Client: The target is an RNA polymerase sigma-70 region 2 domain-containing protein from Deinococcus, and the binder is an 80-residue minibinder.
Target sequence: MTQRVDARTDEGLLQGMAQQDAAALMELYRRYGGQSLALARQYGFPEPEQVVEDGFLLLFRSVEGFSRCSLPAAVWIVGMLHRHCYTWSPLRTRPRQSALFLNRFDKSGSDPE
Starting binder: MENVKELKKDFKKIAKEIKKKNPEFAKELDKYEKTLKKYYKKFLKVKKESKSKKEVKREWNILKIFIYFLELRYLRFIAQ

A model of the two together, with the target as the first chain:
């Protein structure tokens, strides 16, 4: 008889993260980390692994927001990771009136130190 | 146990050994140590200022997660 221990559903993992279960985030990283790394590389980040890791830590810090929305778990996870990449993308700079815009986009929430 | 000083000391010892065995990974590890310092400072601030044990435990878990990410990067490096 073959027995396979199921990982929790994505929703179950998000619920575990809300209860401060770090192993739940590790399992999400196993599921979505490769996809996220490919995405970060497509954006052209010089350090895409760090962008991905910061994105997953954002998921861990933001998980209470999932319980306040009606999105499916996979949609919320992927959406947050895409939004994270977009937010930190150098291509976000606006071109109109635009030669002047050295907006200090918040690359990390604090200046690079 | 949530002993940040021991965690930092243990991490530095392991990092030094990795650099000796795999010097080509040393630059990546140095970048990681800088980022770890940022999360370490965040944890200490939260531990000092927060009234919530959940919030403190969350920031401690973030430190552990970040170190686990380093382990995954290193395992990928040595597997190639």
């Amino acid at each position: 008889m073959t027995q396979r221990v199921d990982a929790r559903t994505d929703e179950g993992l998000l619920q575990g993260m809300a209860q401060q279960d770090a192993a739940a985030l590790m399992e999400l990283y196993r599921r979505y980390g490769g996809q996220s790394l490919a995405l970060a590389r497509q954006y052209g980040f010089p350090e895409p692994e760090q962008v991905v890791e910061d994105g997953f830590l954002l998921l861990f810090r933001s998980v209470e927001g999932f319980s306040r929305c009606s999105l499916p778990a996979a949609v919320w996870i992927v959406g947050m990771l895409h939004r994270h990449c977009y937010t930190w993308s150098p291509l976000r700079t606006r071109p109109r009136q635009s030669a002047l815009f050295l907006n200090r986009f918040d690359k990390s929430g604090s200046d690079p130190e | 146990m949530e002993n940040v000083k021991e965690l930092k000391k243990d991490f530095k010892k392991i990092a030094k050994e990795i650099k000796k065995k795999n010097p080509e990974f040393a630059k990546e590890l140095d970048k990681y140590e800088k980022t770890l310092k940022k999360y370490y400072k965040k944890f200490l601030k939260v531990k000092k200022e927060s009234k919530s044990k959940k919030e403190v435990k969350r920031e401690w878990n973030i430190l552990k997660i970040f170190i686990y990410f380093l382990e995954l990067r290193y395992l990928r490096f040595i597997a190639q």
How does the starting design sit?

Consultant: Binder helix 3 supplies most of the interface. Its Ile62, Ile65 and Phe69 lie on a greasy patch that includes the target's Ala22, Leu25, Tyr29, Leu57 and Phe60. Around it, binder Lys31 pairs with the target's Glu47, Glu59 with Arg61, and Arg73 with Glu53. From binder helix 2, Tyr32 hydrogen-bonds to the target's Glu53 and Tyr39 rests on Leu57. All of this is modelled: nobody has made or tested any of these binders, and every binding effect here is a prediction.

Client: Take a mutant with p.Phe69Val and p.Arg73Leu, both in helix 3. What do the old residues do?

Consultant: Phe69 packs against the target's Tyr29, Glu53 and Leu57, while Arg73 lies on Glu49 and forms a salt bridge with Glu53. The mutant comes out far behind in the prediction, so the parent stays. It has no pose reliable enough to show new contacts. Probably valine is too small to fill phenylalanine's place and leucine cannot pair with an acid, but the two effects are not separated.

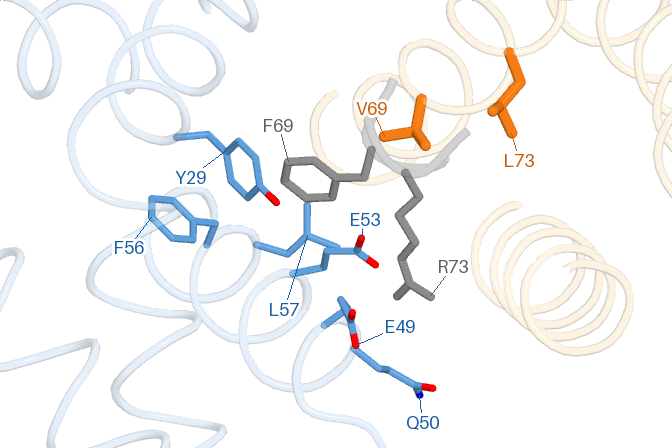
Close-up of p.Phe69Val and p.Arg73Leu, laid onto the parent's pose near the target's Tyr29, Glu49, Glu53 and Leu57, with the old side chain gray, the new one orange and the target's residues blue. Throughout, dashed lines are the polar contacts of just the one model drawn; the discussion ignores those that don't recur across predictions.

Client: Now p.Ile65Thr with p.Phe69Arg. Ile65 sits one turn before Phe69, on the target's Ala22, Leu25, Leu57 and Phe60.

Consultant: This one is also predicted to bind far worse, and the parent is unchanged. The new contacts can't be read with confidence. Both substitutions put polarity where the parent is greasy, and the arginine adds a charge, which likely suits the target's Leu57 poorly.

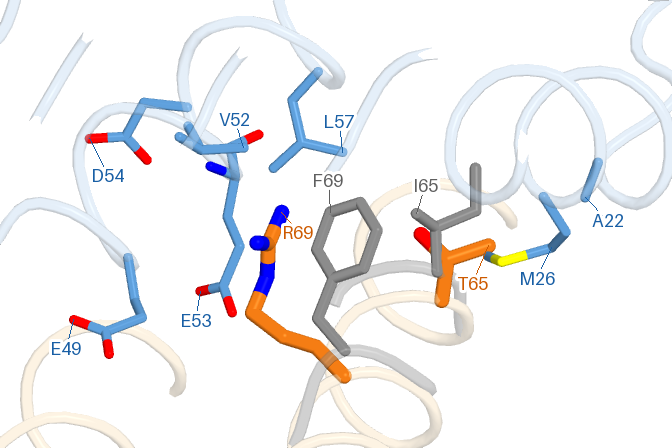
Close-up of p.Ile65Thr and p.Phe69Arg, laid onto the parent's pose near the target's Ala22, Met26, Glu53 and Leu57.

Client: What about p.Lys31Asp and p.Leu72Glu? Lys31, in helix 2, has the salt bridge with the target's Glu47, and Leu72, in helix 3, packs on Tyr29.

Consultant: By the score the mutant is inferior, plainly though not drastically, and it is dropped. Its pose is too uncertain for a contact list. A likely reason is charge: both new side chains are acidic, and this face of the target already carries several glutamates.

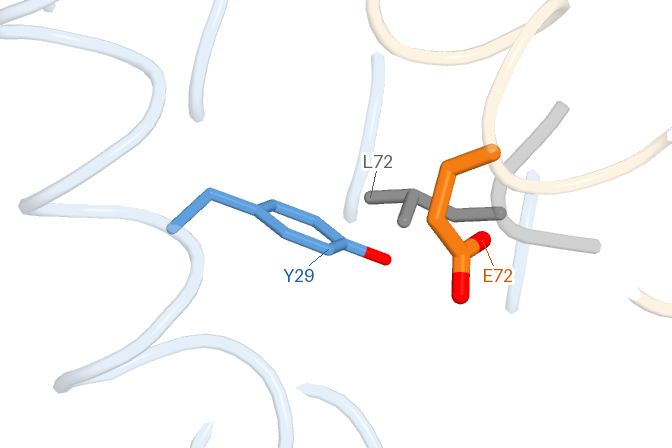
Close-up of p.Leu72Glu, laid onto the parent's pose beside the target's Tyr29.

Client: Next, p.Lys54Asn and p.Phe69Ser. Lys54, at the start of helix 3, only grazes the target's Gln20.

Consultant: Phe69 still has its place against Tyr29, Glu53 and Leu57. The modelled interaction gets much weaker, and the parent holds. No dependable new contacts emerge. Serine is small and polar, so it probably leaves the greasy patch poorly covered; the share due to asparagine is unknown.

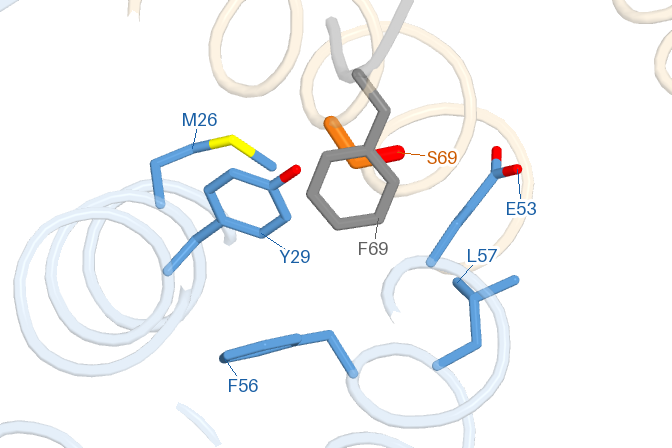
Close-up of p.Phe69Ser near the target's Met26, Tyr29, Glu53 and Leu57.

Client: And p.Lys38Phe with p.Phe69Ala? Lys38, in helix 2, has no lasting contact with the target.

Consultant: The pair falls far behind in the prediction, leaving the parent in place. Again the model is unsure of the pose. Alanine is nonpolar but much smaller than phenylalanine, so lost bulk is a fair inference, although the new phenylalanine at 38 could also matter.

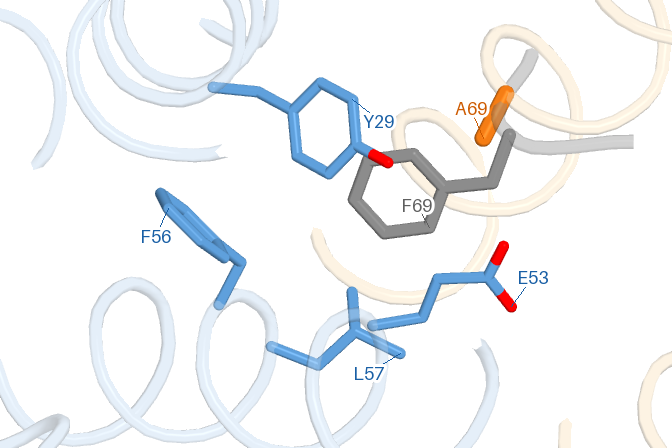
Close-up of p.Phe69Ala, laid onto the parent's pose near the target's Tyr29, Glu53, Phe56 and Leu57.

Client: Suppose the ring is kept: p.Phe69Tyr, together with p.Arg73Asn, which replaces the partner of the target's Glu53.

Consultant: That mutant is predicted to bind far worse too, and it is not carried forward. Its contacts remain unclear. Tyrosine adds a polar hydroxyl and asparagine gives up a positive charge; either may hurt, and the pair cannot say which.

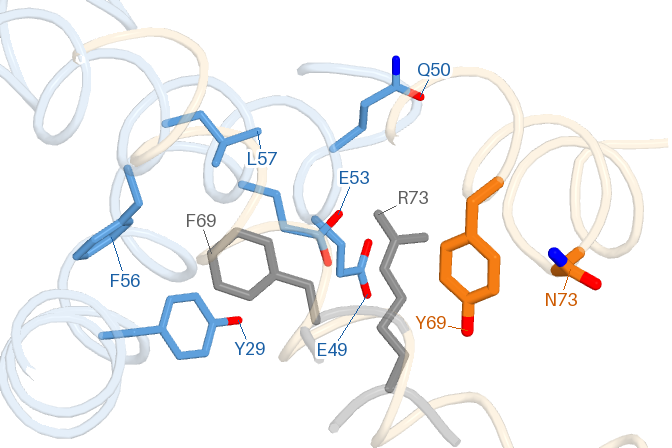
Close-up of p.Phe69Tyr and p.Arg73Asn, laid onto the parent's pose near the target's Tyr29, Glu49, Glu53 and Leu57.

Client: Turn to helix 2, with p.Tyr32Pro and p.Tyr39Arg. Tyr32 hydrogen-bonds to the target's Glu53 and packs on it, and Tyr39 packs on Leu57.

Consultant: The mutant ranks behind, by a clear but not extreme margin, and the parent remains. The model settles on no convincing pose. Proline tends to disrupt a helix, and arginine swaps an aromatic ring for a charge beside the target's Leu57, so both are suspects.

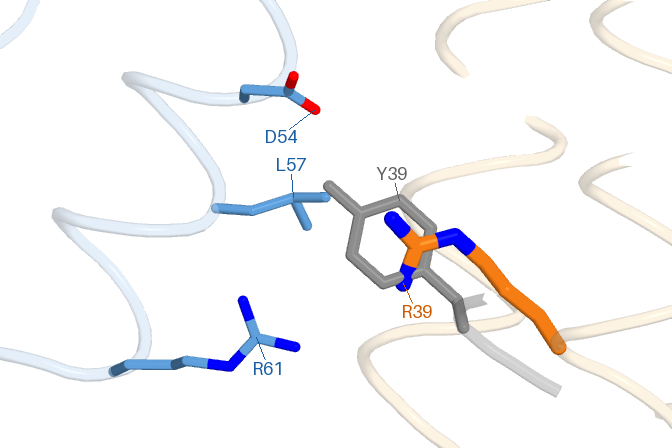
Close-up of p.Tyr39Arg near the target's Asp54, Leu57 and Arg61.

Client: Then p.Glu59Asp and p.Arg76Asn, both in helix 3. Glu59 pairs with the target's Arg61; Arg76 just reaches Tyr29 and Glu49.

Consultant: This is inferior by the score, again plainly, so the parent keeps its place. New contacts are not resolved. Aspartate keeps the charge on a shorter side chain, while asparagine loses one near an acid; weaker charge pairing is plausible.

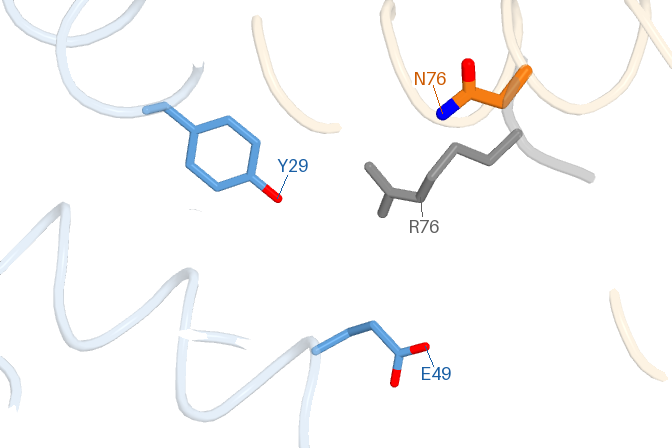
Close-up of p.Arg76Asn, laid onto the parent's pose near the target's Tyr29 and Glu49.

Client: Now p.Asn61Ala and p.Tyr68Phe. Asn61 hydrogen-bonds to the backbone of the target's Gln20 and packs on Ala22 and Phe60; Tyr68 packs on Met26.

Consultant: The mutant comes out far ahead and becomes the parent. Ala61 keeps its packing on the target's Ala22 and Phe60 without the hydrogen bond, and Phe68 now covers Met26, Tyr29 and Arg30. Nearby, Phe69 gains Leu25 and Lys57 hydrogen-bonds to the backbone of Gln19. Less polar side chains probably suit this greasy surface, though the pair shares the credit.

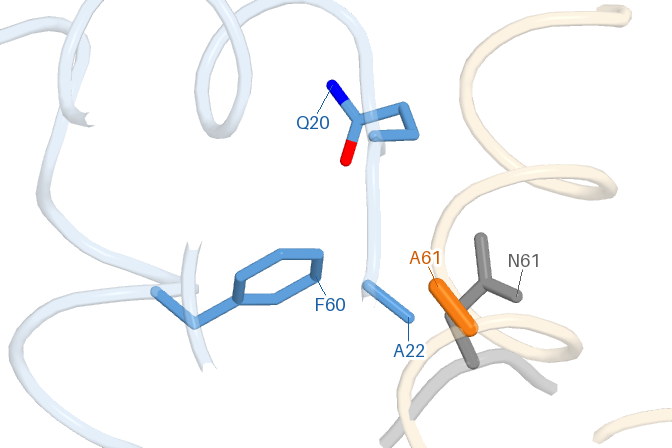
Close-up of p.Asn61Ala near the target's Gln20, Ala22 and Phe60.

Client: From that parent, p.Phe68Leu with p.Phe69Ser changes both neighbouring phenylalanines.

Consultant: Phe68 rests on the target's Met26, Tyr29 and Arg30, and Phe69 on Leu25, Tyr29, Glu53 and Leu57. Changing them together makes the modelled interaction far weaker, and the parent stands. No clear pose replaces it. Two aromatic rings are lost at once, which likely costs packing.

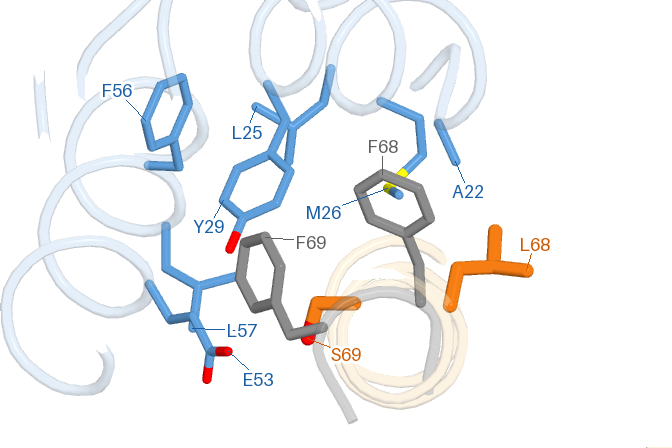
Close-up of p.Phe68Leu and p.Phe69Ser near the target's Leu25, Met26, Tyr29 and Leu57.

Client: What of p.Lys54Arg and p.Leu72Ser? Lys54 now packs on the target's Gln20 and pairs with Glu64, and Leu72 still packs on Tyr29.

Consultant: They leave the mutant behind in the prediction, and the parent is kept. The binder is placed differently here: Arg54 has no steady partner and Ser72 packs on the target's His82. The result therefore reflects a changed pose as much as the side chains.

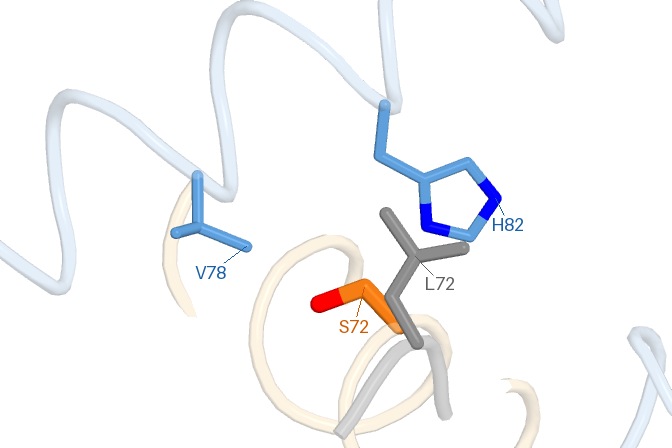
Close-up of p.Leu72Ser near the target's Val78 and His82, with the old binder laid onto the new pose.

Client: Next, p.Ile62Thr and p.Phe69His. Ile62 packs on the target's Phe60 and Arg61.

Consultant: With Phe69 still on Leu25, Tyr29, Glu53 and Leu57, both old residues are in contact. The mutant is far inferior by the score and is set aside, with no trustworthy pose. Threonine and histidine are both more polar than what they replace, a probable drawback on this patch.

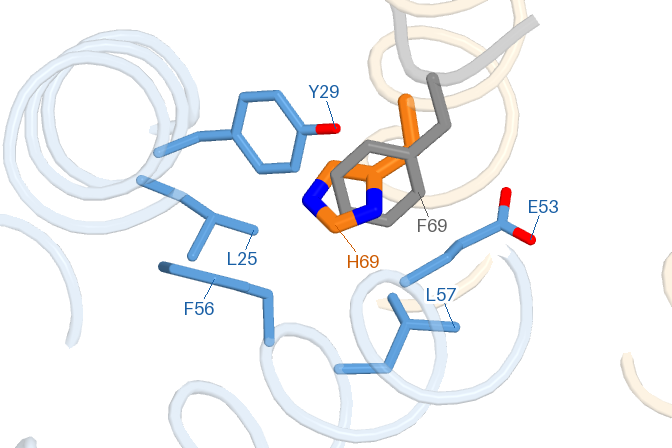
Close-up of p.Phe69His near the target's Leu25, Tyr29, Glu53 and Leu57.

Client: Consider three substitutions in helix 3: p.Arg58His, p.Phe66Gln and p.Glu71Lys. Arg58 packs on the target's Gln20 and Phe60 but lies close to the like-charged Arg61. The other two have no steady contact.

Consultant: Together they are predicted to bind better, and this mutant is the new parent. His58 hydrogen-bonds to the target's Gln20 and packs on Gln20, Phe60 and Arg61. Gln66 only brushes Leu57, and Lys71 stays free. Arg76 gains Leu37, while Glu59 loses its salt bridge with Arg61. Less charge repulsion at 58 may help, but the three are not separated.

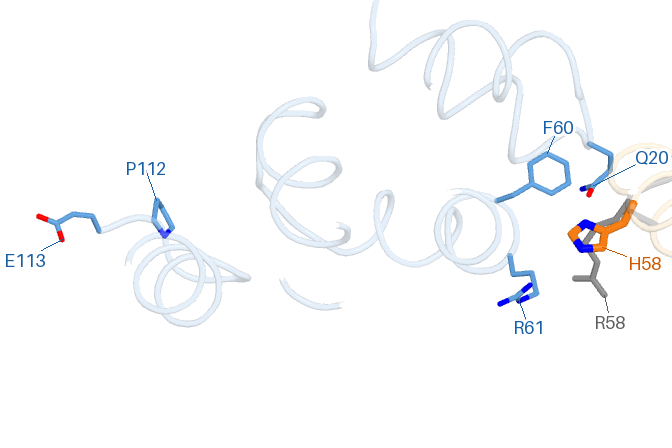
Close-up of p.Arg58His near the target's Gln20, Phe60 and Arg61.

Client: On that parent, try p.His58Lys, p.Phe68Tyr and p.Phe69Ile, which touch all the contacts just described for 58, 68 and 69.

Consultant: The mutant falls far behind, so the parent is unchanged. Lys58 keeps only the target's Gln20, Tyr68 only Met26, and Ile69 packs on Met26 and Glu53, losing Leu25, Tyr29 and Leu57. Arg73 also loses a hydrogen bond to Gln50. Reduced aromatic packing fits the result, but no single change can be blamed.

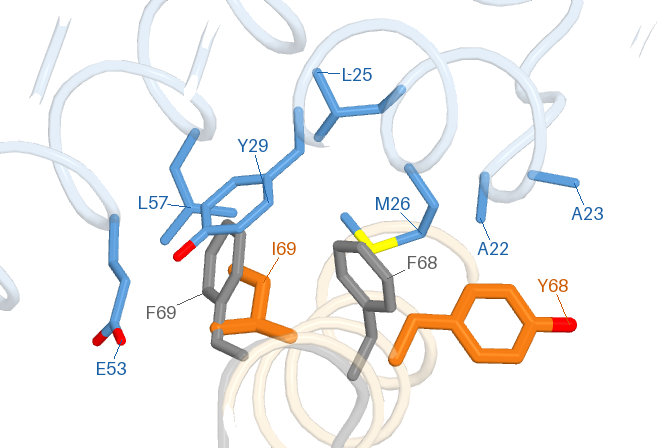
Close-up of p.Phe68Tyr and p.Phe69Ile near the target's Leu25, Met26, Tyr29, Glu53 and Leu57.

Client: And p.His58Tyr, p.Ala61Leu and p.Arg76Lys? Ala61 packs on the target's Ala22 and Phe60, and Arg76 now hydrogen-bonds to Tyr29, packs on Leu37 and pairs with Glu49.

Consultant: His58 has its hydrogen bond to Gln20 as well. The trio is predicted to bind far worse, and the parent remains. The pose is not credible enough to interpret. Tyrosine and leucine are both bulkier than the residues they replace, so crowding is one possibility.

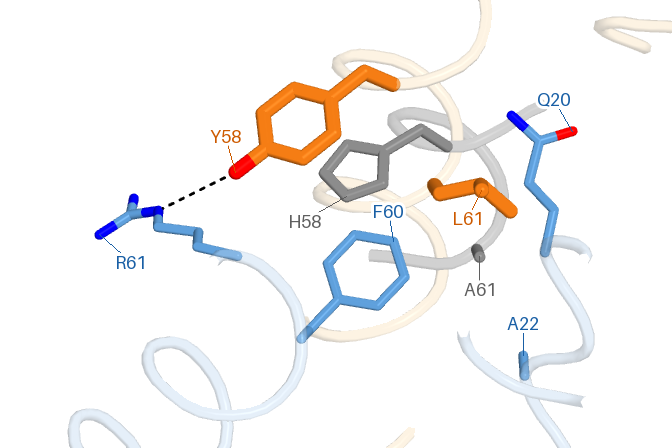
Close-up of p.His58Tyr and p.Ala61Leu near the target's Gln20, Ala22, Phe60 and Arg61.

Client: Return to p.Lys54Arg and p.Leu72Ser, now on the current parent. The old contacts are the same: Lys54 with the target's Gln20 and Glu64, Leu72 with Tyr29.

Consultant: This time the pair comes out ahead and becomes the parent. Arg54 keeps Gln20 and Glu64 and adds a hydrogen bond to the backbone of Ala18. Ser72 still packs on Tyr29, though Arg76 no longer packs on Glu49. The extra bond at 54 may explain the gain; the effect clearly depends on the surrounding design and pose.

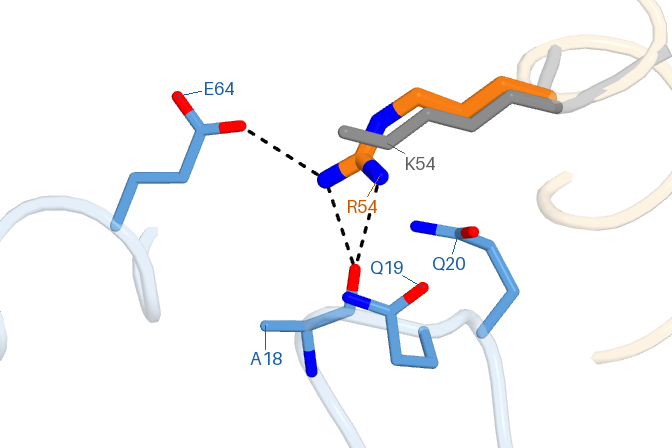
Close-up of p.Lys54Arg near the target's Ala18, Gln19, Gln20 and Glu64.

Client: Then p.Ile65Val, p.Phe69Met and p.Ser72Asn. Ile65 packs on the target's Ala22, Leu25 and Phe60, Phe69 on Tyr29, Glu53 and Leu57, and Ser72 on Tyr29.

Consultant: By the score it is far inferior, and the parent stays. Yet Met69 and Asn72 keep their partners, and Val65 trades Phe60 for Met26. Elsewhere, Tyr32 loses its hydrogen bond to Glu53, and Arg54 loses Ala18 and Gln20. Methionine is greasy but not aromatic, which may matter; the contacts alone don't account for so large a drop.

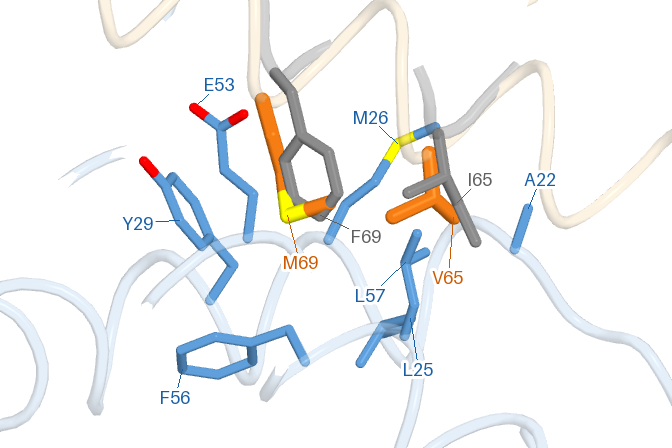
Close-up of p.Ile65Val and p.Phe69Met near the target's Leu25, Tyr29, Glu53, Leu57 and Phe60.

Client: Finally for this parent, p.Tyr32Phe and p.Arg54Gln. Tyr32 hydrogen-bonds to the target's Glu53; Arg54 has Ala18, Gln20 and Glu64.

Consultant: The mutant is level with the parent in the prediction, so the parent is retained. Phe32 has no steady contact, and Gln54 merely skims Gln19 and Gln20. Why losing these polar contacts costs nothing overall is not clear from the model.

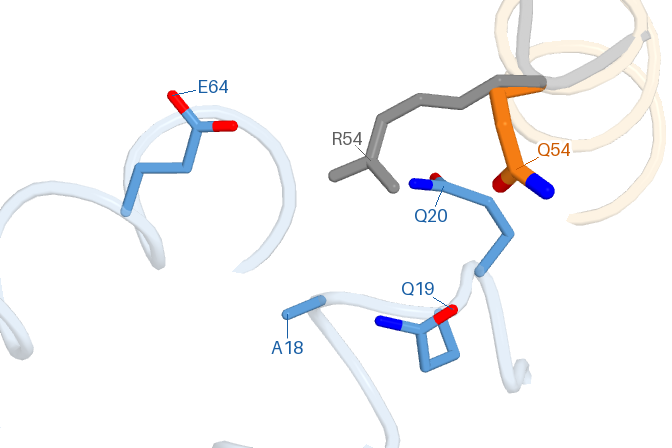
Close-up of p.Arg54Gln near the target's Ala18, Gln19, Gln20 and Glu64.

Client: Which design ends up best?

Consultant: The p.Lys54Arg and p.Leu72Ser mutant made on the later parent. It is predicted to bind far better than the start, and it also carries p.Arg58His, p.Asn61Ala, p.Phe66Gln, p.Tyr68Phe and p.Glu71Lys.
Final binder: MENVKELKKDFKKIAKEIKKKNPEFAKELDKYEKTLKKYYKKFLKVKKESKSKREVKHEWAILKIQIFFLKSRYLRFIAQ

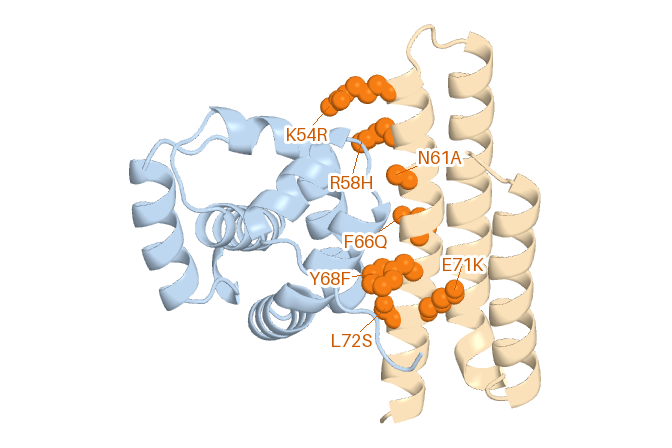
The whole final complex, with the target pale blue, the binder pale orange and the side chains that differ from the start shown as orange spheres.

Client: So what does this target want from a binder?

Consultant: The predictions favor a greasy, aromatic stripe along helix 3. Position 69 is the steadiest lesson: small, polar, charged and non-aromatic replacements for phenylalanine all fall far behind, and so does tyrosine, though always alongside other substitutions. Phenylalanine also looks best at 68, against the target's Met26, Tyr29 and Arg30. Isoleucine is the safer choice at 62 and 65, and small alanine at 61, beside Ala22 and Phe60.

Around that stripe, the target's glutamates favor positive partners: Lys31 for Glu47, Arg73 for Glu53 and Arg76 for Glu49. Each replacement tried there ranks behind, but never in isolation. Near the target's Arg61, histidine at 58 seems preferable to arginine, lysine or tyrosine, with the same caution. Position 72 accepts serine in the best design, while glutamate there comes in a losing pair.

Arginine at 54 is favorable but perhaps not essential, and neither is the hydroxyl of Tyr32, since replacing both leaves the prediction level. What to avoid is polarity or lost bulk at 69, acidic side chains facing the glutamates, and proline within helix 2.